# Mutating a helical minibinder against DsbG

The starting design is a helical minibinder of 81 residues, and the modelling cannot say with confidence where it sits on its target, the bacterial thiol:disulfide interchange protein DsbG.

Target sequence: GKADAPRVIYTFSDPNCPYCHRFWDAARPWVDAGKVQLRHILVGIISEDSPNKAAAILGAPDRSAALLENEHRFERGGIAPAKSVPADVSKTLEDHQMLMLTLGFRGTPGIVVRDGQGGIRKYKGMPQ

Starting binder: DFEKEILSVDPKRVSRKKFKYFFRELQRRLRKIISAAKKAGDEEKASKYKDAFFELLEVYLEYLKTGNFEPFRDLFLRFFR

Co-folded model of the target and the binder:
């Protein structure tokens, strides 16, 4: 029922972003319990190969598994970056970055969640 | 004539550039409404239009995946007409 549905959290994230990784890691107990669902809006802005890592994730047969690979391997360099970024992926990453900036975030992570009263909360950096 | 444009455009022919324009204008209006509601202490109105803001994010993401403009138009009608 409605009370059983996980709380959806959108996070603007970069595959190389340490704070994004810390948020992902901190969220594991709630995600594993089915109380939270993270939806990652990828950007490619932290490092030179960030667009290529994002392309590897977005182009994977299972994007959720590719994201998990990047996070589980984060301290070992993350997911292997794609050799090239397809034009449509590059445009998608640009659109995500513009959305992030338009919503008032200066960088990653940008956290967007509904509050308990039908509104929305925005968090810059590491939320509680 | 932003609002007339939203209502008259062929939803199957809204370019990404046009969609970004619509999105930015609507987001700007939402920010103003929310800010004014907060200053007035109107928590119900602030909550209502914050919810519209979250829906706008979801509509943007859906458009990027599918090109479907109708959810944006529906959101506009629900909150601004």

Every structure and binding effect here is computed rather than measured, so any of them may be mistaken. All mutations are in the binder, and each candidate is built on and compared with the baseline, the best design up to that point.

## Candidate 1: Arg16Tyr

Arg16Tyr decreases predicted affinity. It replaces a flexible, positive side chain in the binder's second helix with a neutral aromatic one. Neither version has a reliable placement on DsbG, so no particular contact can be blamed.

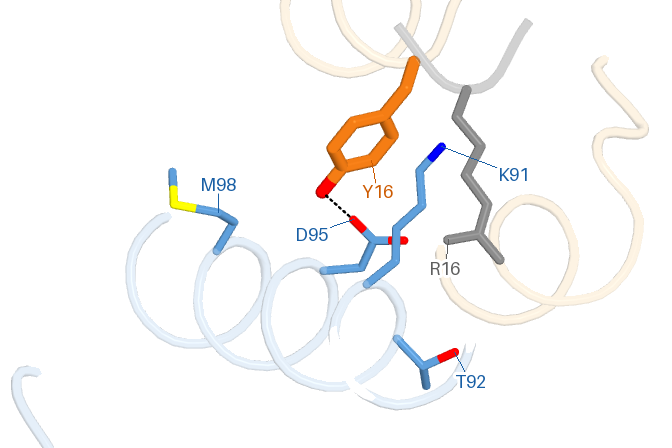
Arg16Tyr near target Lys91, Thr92, Asp95 and Met98, with the old side chain gray, the new one orange and target residues blue. In every panel, a dashed line is a polar contact in that particular model; the discussion ignores those that don't recur across predictions.

## Candidate 2: Leu57Pro

With Leu57Pro, in the third helix, predicted affinity also decreases. Proline lacks the backbone NH that helical hydrogen bonding needs and offers less hydrophobic surface than leucine. Either could matter, but the binding mode is still unresolved.

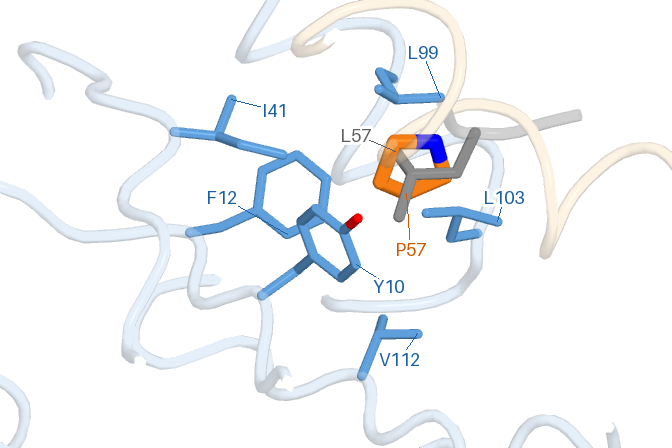
Leu57Pro with target Tyr10, Phe12, Ile41, Leu99, Leu103 and Val112.

## Candidate 3: Glu58Tyr

Glu58Tyr lowers predicted affinity. A bulky ring replaces an acid in the third helix, and the binder still finds no dependable position, leaving no contacts to explain the result. The starting design remains the baseline.

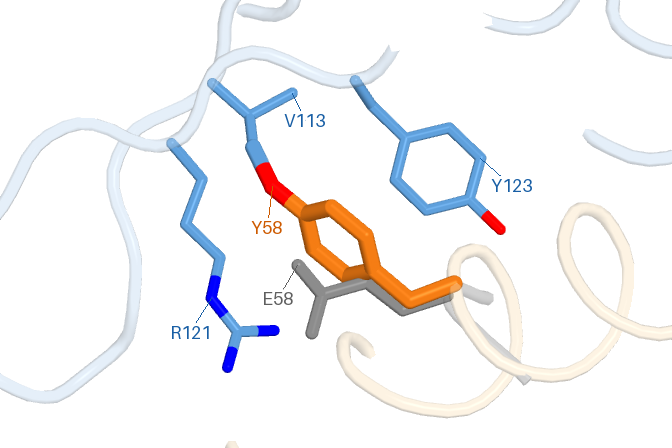
Glu58Tyr with target Val113, Arg121 and Tyr123, the old binder laid onto the new pose.

## Candidate 4: Lys20Arg/Leu64Met

Predicted affinity increases with Lys20Arg/Leu64Met, and the binder now has a defined pose. Arg20, in the second helix, forms a salt bridge with Asp95 on a target helix and rests against target Met98. Met64, in the third helix, lies against the same aspartate.

Arginine's flat guanidinium group pairs well with a carboxylate, and flexible methionine adapts to uneven surfaces. Since the mutations arrive together, neither can take the credit alone. Both enter the baseline.

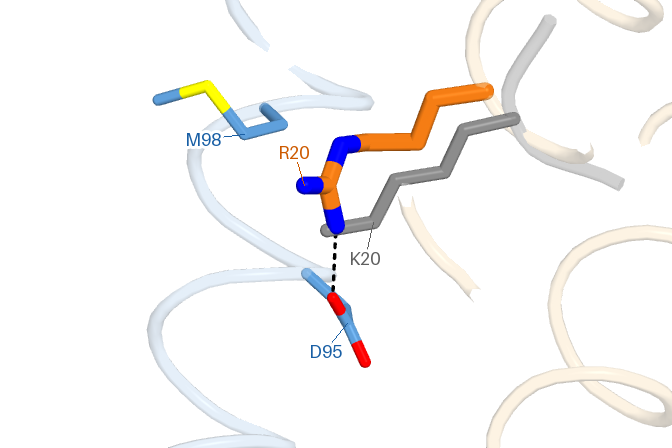
Lys20Arg with target Asp95 and Met98.

## Candidate 5: Glu58Gln

Glu58Gln brings a decrease in predicted affinity. In the baseline, Glu58 makes a salt bridge with target Arg39, and both hydrogen-bonds to and packs against Tyr10 on a target strand. With glutamine, the pose becomes uncertain. The amide plausibly gives up the charge pairing while remaining too polar to offer better packing in return.

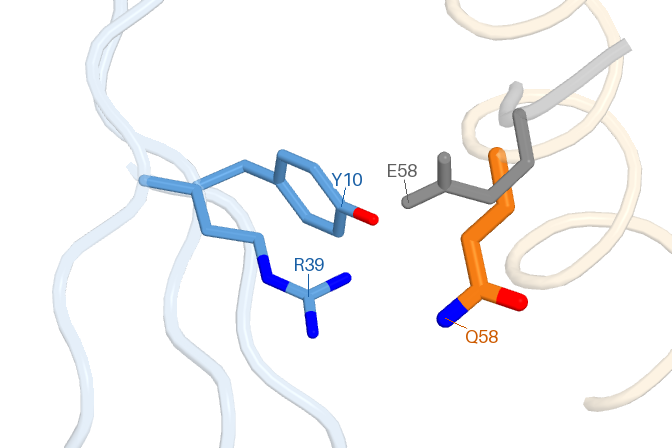
Glu58Gln beside target Tyr10 and Arg39.

## Candidate 6: Arg24Tyr

Arg24Tyr leaves predicted affinity essentially unchanged. Tyrosine lies against target Thr102, as arginine does in the baseline's second helix. Elsewhere, binder Gln27 reaches Thr102, Ser47 hydrogen-bonds to target Arg114, and Lys50 hydrogen-bonds to the backbone of target Gln117. Against that, binder Lys50 and Phe54 lose their packing on target Ile120 and Val113, respectively. The changes may simply cancel, and Arg24 stays.

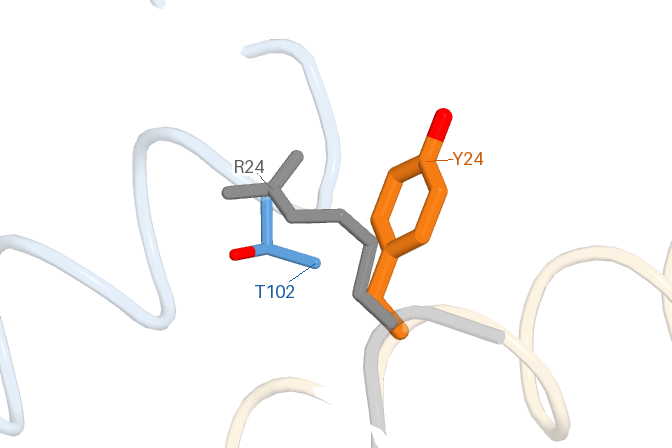
Arg24Tyr against target Thr102.

## Candidate 7: Tyr60Phe

Predicted affinity decreases for Tyr60Phe. From the third helix, Tyr60 packs against target Leu99 and hydrogen-bonds to the backbone of target Asp95. Phenylalanine keeps the ring but drops the hydroxyl, and the binder no longer docks convincingly. So small a change suggests that the hydrogen bond helps position the ring.

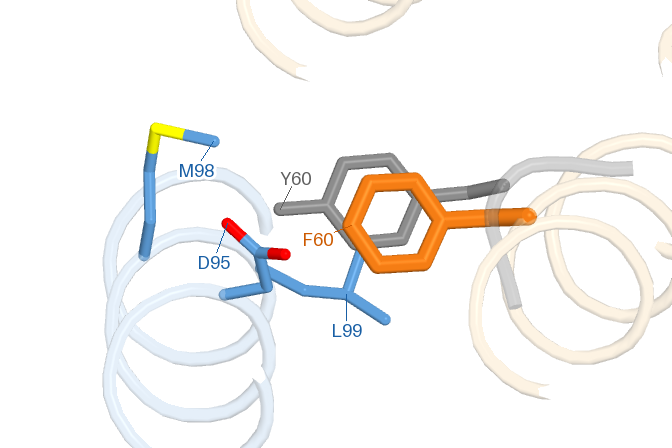
Tyr60Phe with target Asp95, Met98 and Leu99.

## Candidate 8: Arg16Tyr on the new baseline

This time Arg16Tyr decreases predicted affinity sharply. Arg16 now has a visible role, a salt bridge with target Asp95, which tyrosine cannot reproduce. The defined pose disappears, suggesting that this acidic spot calls for a positive partner.

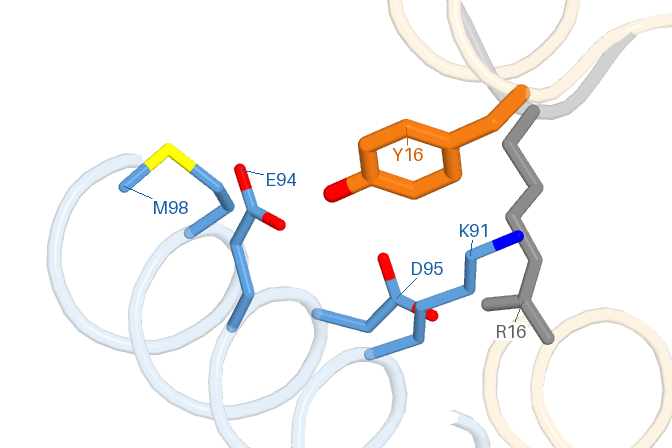
Arg16Tyr with target Lys91, Glu94, Asp95 and Met98, the variant laid onto the earlier design's pose.

## Candidate 9: Arg20Lys/Glu58Asp

Arg20Lys/Glu58Asp decreases predicted affinity even though both charges are preserved, and the placement becomes unreliable. Lysine may be a poorer match for target Asp95 and Met98, while the shorter aspartate may fall short of target Tyr10 and Arg39. The effects cannot be separated, so this reversal does not prove that Arg20 drives the earlier gain.

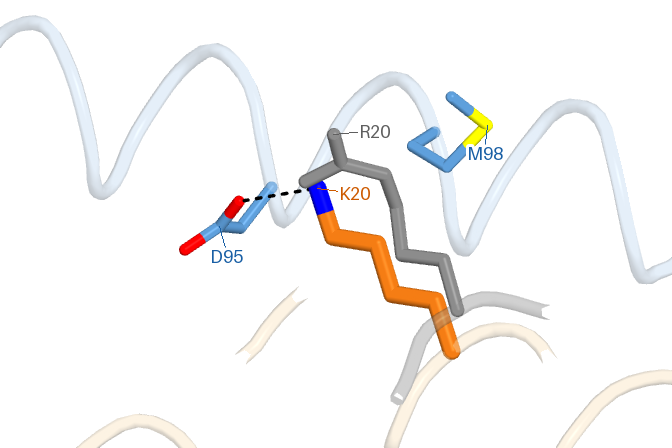
Arg20Lys with target Asp95 and Met98.

## Candidate 10: Arg16Asn

Swapping in asparagine with Arg16Asn lowers predicted affinity. The salt bridge to target Asp95 is no longer possible, and no trustworthy pose emerges. With a small amide and a large ring both faring worse, arginine's charge and reach are the likely missing ingredients.

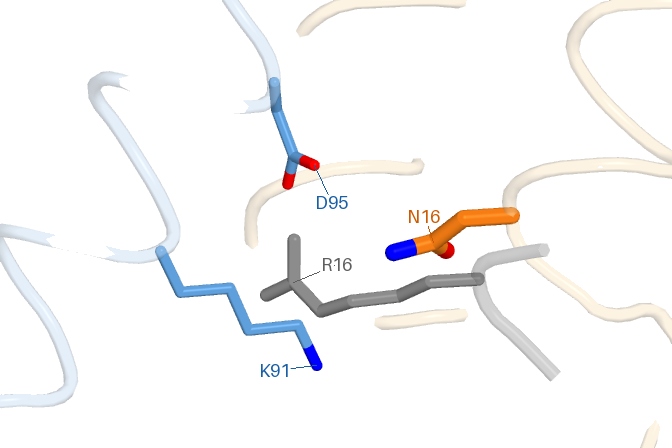
Arg16Asn near target Lys91 and Asp95.

## Candidate 11: Leu57Lys

Leu57Lys causes a large decrease in predicted affinity. Leu57 nestles between target Tyr10 and Leu99, linking a strand and a helix, whereas the lysine variant has no settled position. Burying a charge in such a hydrophobic spot is probably costly. Together with the proline result, this points to a need for a nonpolar, helix-friendly residue.

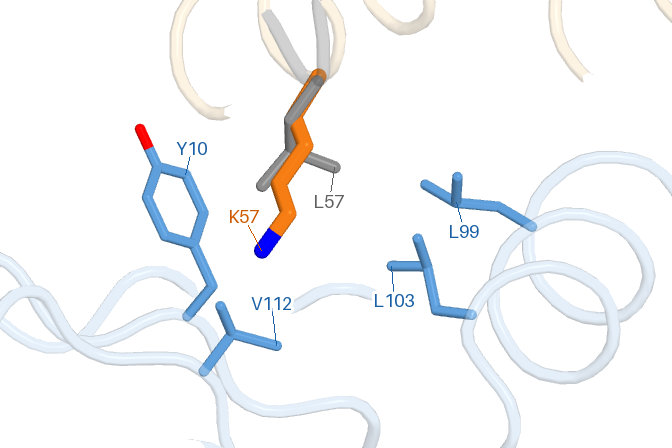
Leu57Lys with target Tyr10, Leu99, Leu103 and Val112, the variant laid onto the earlier design's pose.

## Candidate 12: Lys50Arg

Predicted affinity holds about level with Lys50Arg. Both side chains extend from the third helix across target Gly118, Gly119 and Ile120, and arginine adds a hydrogen bond to the Gly118 backbone. That bond may do little more than replace one to water. The baseline keeps lysine.

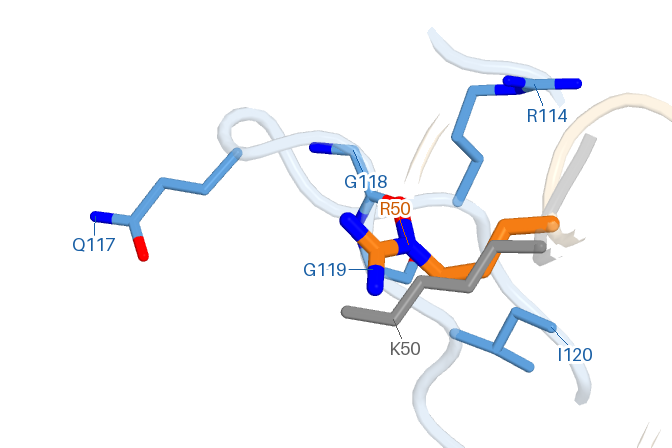
Lys50Arg with target Arg114, Gln117, Gly118, Gly119 and Ile120.

## Candidate 13: Glu58Leu

Glu58Leu increases predicted affinity. Leucine still packs against target Tyr10, but gives up the hydrogen bond to it and the salt bridge to target Arg39. The binder also shifts. Its Arg16 moves from target Asp95 to Asp88, while Arg20 adds a salt bridge to Asp88 and trades packing on target Met98 for Lys91. Binder Phe23 leaves target Thr102.

Unlike glutamine or aspartate, leucine offers the tyrosine ring a wholly nonpolar side chain, and it is more compact than the tyrosine tried in the starting design. That fit, the repositioned arginines, or both could explain the gain. Leu58 is carried forward.

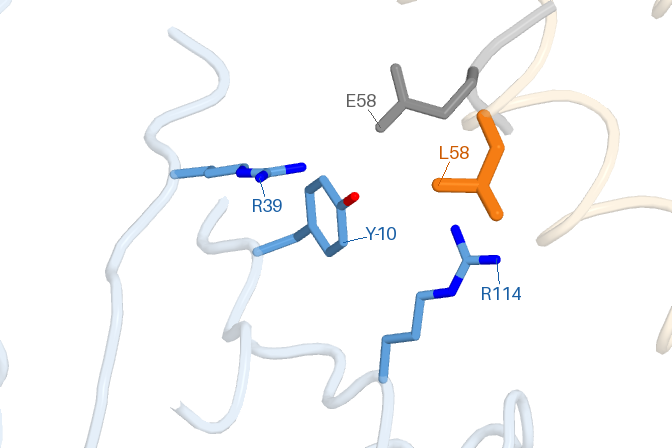
Glu58Leu with target Tyr10, Arg39 and Arg114.

## Candidate 14: Arg20Thr

With Arg20Thr, predicted affinity decreases steeply. Arg20 now bridges target Asp88 and Asp95, hydrogen-bonds to Thr92, and packs along Lys91 and Asp95. Short, neutral threonine is unlikely to span that stretch of helix, and the pose can no longer be pinned down.

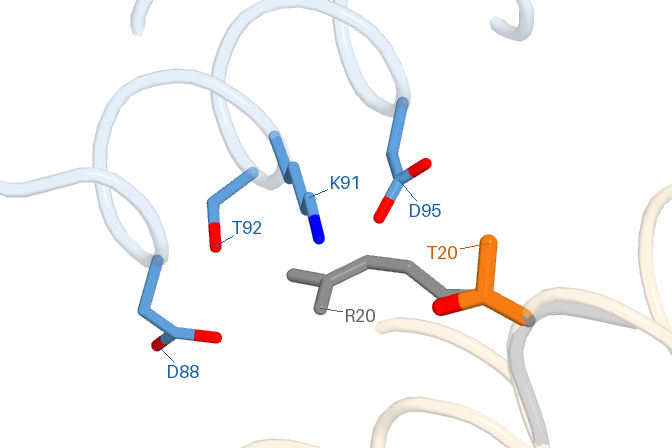
Arg20Thr with target Asp88, Lys91, Thr92 and Asp95, the variant laid onto the earlier design's pose.

## Candidate 15: Arg20His

Arg20His likewise produces a large decrease in predicted affinity, again without a reliable pose. Histidine can form hydrogen bonds, but it is shorter than arginine and mostly uncharged at neutral pH. Engaging target Asp88 and Asp95 together appears to need both length and a spread-out positive charge.

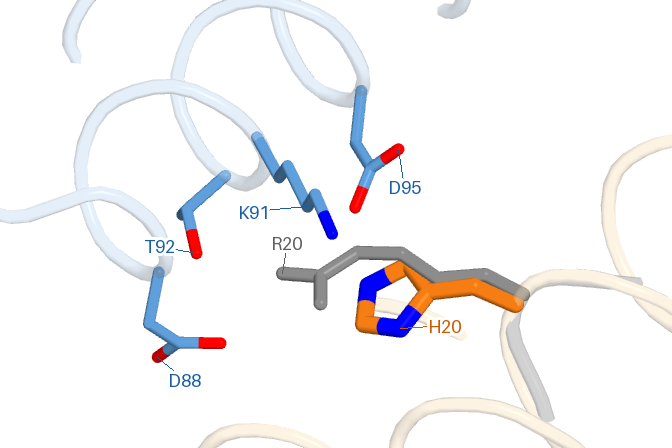
Arg20His with target Asp88, Lys91, Thr92 and Asp95, the variant laid onto the earlier design's pose.

## Candidate 16: Phe53Ala

Predicted affinity increases greatly with Phe53Ala. In the third helix, Phe53 presses on target Thr102 and Leu103. Alanine keeps only the Leu103 contact, while nearby binder Leu56 comes to rest on target Leu99. The ring may have been acting as a wedge, so that removing it lets the helices sit closer. Ala53 joins the baseline.

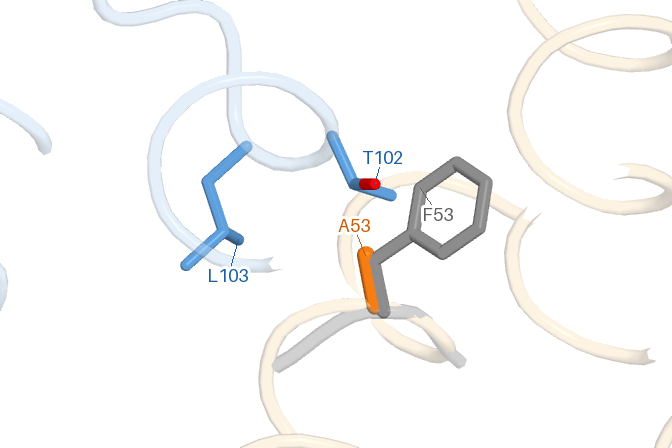
Phe53Ala facing target Thr102 and Leu103.

## Candidate 17: Ala53Gly

Ala53Gly makes no appreciable difference to predicted affinity. Glycine only grazes target Leu103, where alanine packs against it, and binder Leu30 gains packing on target Thr102. Leaving room seems to matter more here than the methyl group's own contact. Alanine is retained.

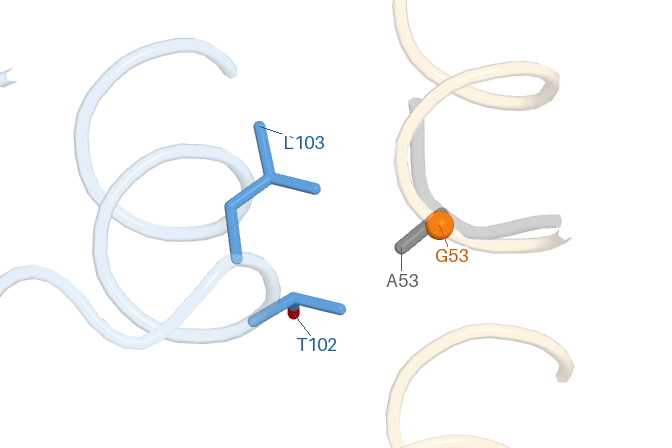
Ala53Gly facing target Thr102 and Leu103.

## Candidate 18: Leu30Pro

Leu30Pro raises predicted affinity. In the second helix, Leu30 only brushes target Thr102, whereas proline packs against it. The backbone of binder Gln27 gains a hydrogen bond to Thr102, and binder Leu57 reaches target Leu103, although Leu56 loses target Leu99.

Proline usually disturbs a helix because it cannot donate a hydrogen bond to the preceding turn. Here that disturbance may free the Gln27 backbone for the threonine hydroxyl, while the compact ring allows a close approach. Pro30 is kept.

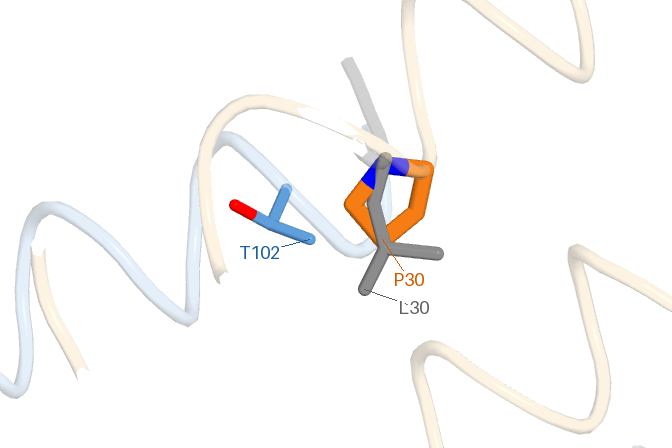
Leu30Pro against target Thr102.

## Candidate 19: Ala53Gln

Ala53Gln decreases predicted affinity by a wide margin. Alanine only skims target Thr102 and Leu103 in this baseline, while glutamine packs against Thr102 and hydrogen-bonds to its backbone. Farther away, binder Arg20 and Phe23 lose packing on target Asp95, Phe23 moves onto target Met98, and binder Arg24 loses its hydrogen bond to the backbone of target Lys91.

As with phenylalanine, a larger side chain seems to gain local contact at the expense of the overall fit. Ala53 stays.

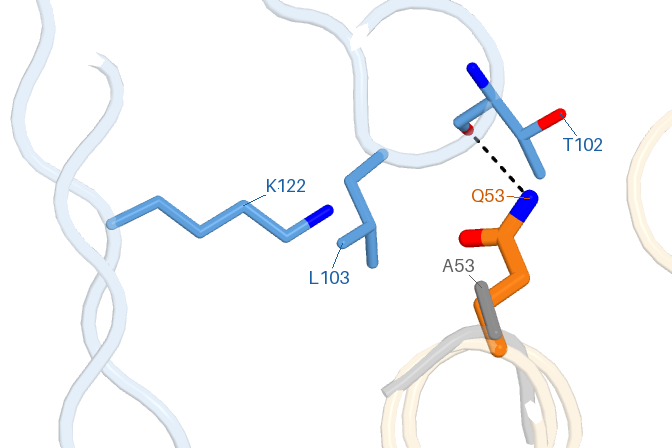
Ala53Gln with target Thr102, Leu103 and Lys122.

## The resulting design

The best design is candidate 18, which carries Lys20Arg/Leu30Pro/Phe53Ala/Glu58Leu/Leu64Met. Its predicted affinity is far higher than that of the starting design, and its interface is modelled with confidence.

Final binder: DFEKEILSVDPKRVSRKKFRYFFRELQRRPRKIISAAKKAGDEEKASKYKDAAFELLLVYLEYMKTGNFEPFRDLFLRFFR

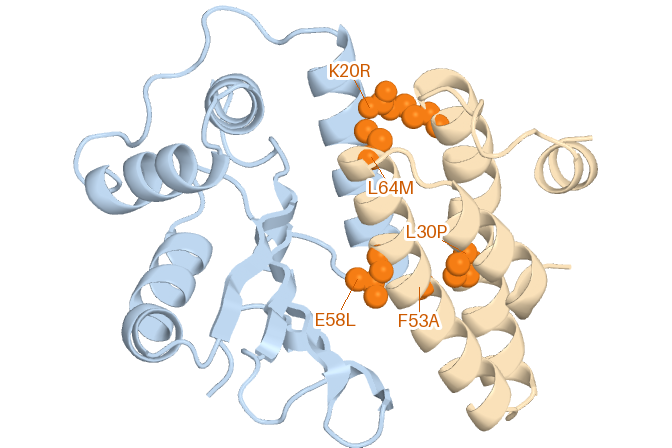
The whole final complex, with the target pale blue, the binder pale orange and side chains that differ from the start as orange spheres.

## What DsbG wants from a binder

Along the target helix, the predictions favor long, positive side chains. Binder Arg16 pairs with target Asp88, Arg20 with Asp88 and Asp95, and Arg24 with Glu94 and Asp95. Neutral replacements at 16 and 20 lower predicted affinity. Position 24 tolerates tyrosine, though that comparison comes before the pose shifts.

Where the helix meets the target's strands, the predictions favor hydrophobic packing. Binder Leu57 sits among target Tyr10, Phe12, Ile41, Leu99 and Leu103, and neither lysine nor proline suits that position. Binder Phe54 covers target Tyr10, Val112, Arg114 and Ile120, while binder Leu58 and Leu61 also lean on Tyr10. At 58, leucine is preferred even over a salt-bridging glutamate. Binder Phe23 and Tyr60 both lie against target Asp95 and Leu99, and Tyr60 should keep the hydroxyl that bonds to Asp95.

Around target Thr102 and Leu103, the predictions favor compact residues: alanine or glycine at binder position 53 rather than phenylalanine or glutamine, and proline over leucine at 30, with binder Gln27 hydrogen-bonding to Thr102. Avoid adding bulk at 53 for the sake of an extra contact, since leaving space there appears to let the rest of the interface close.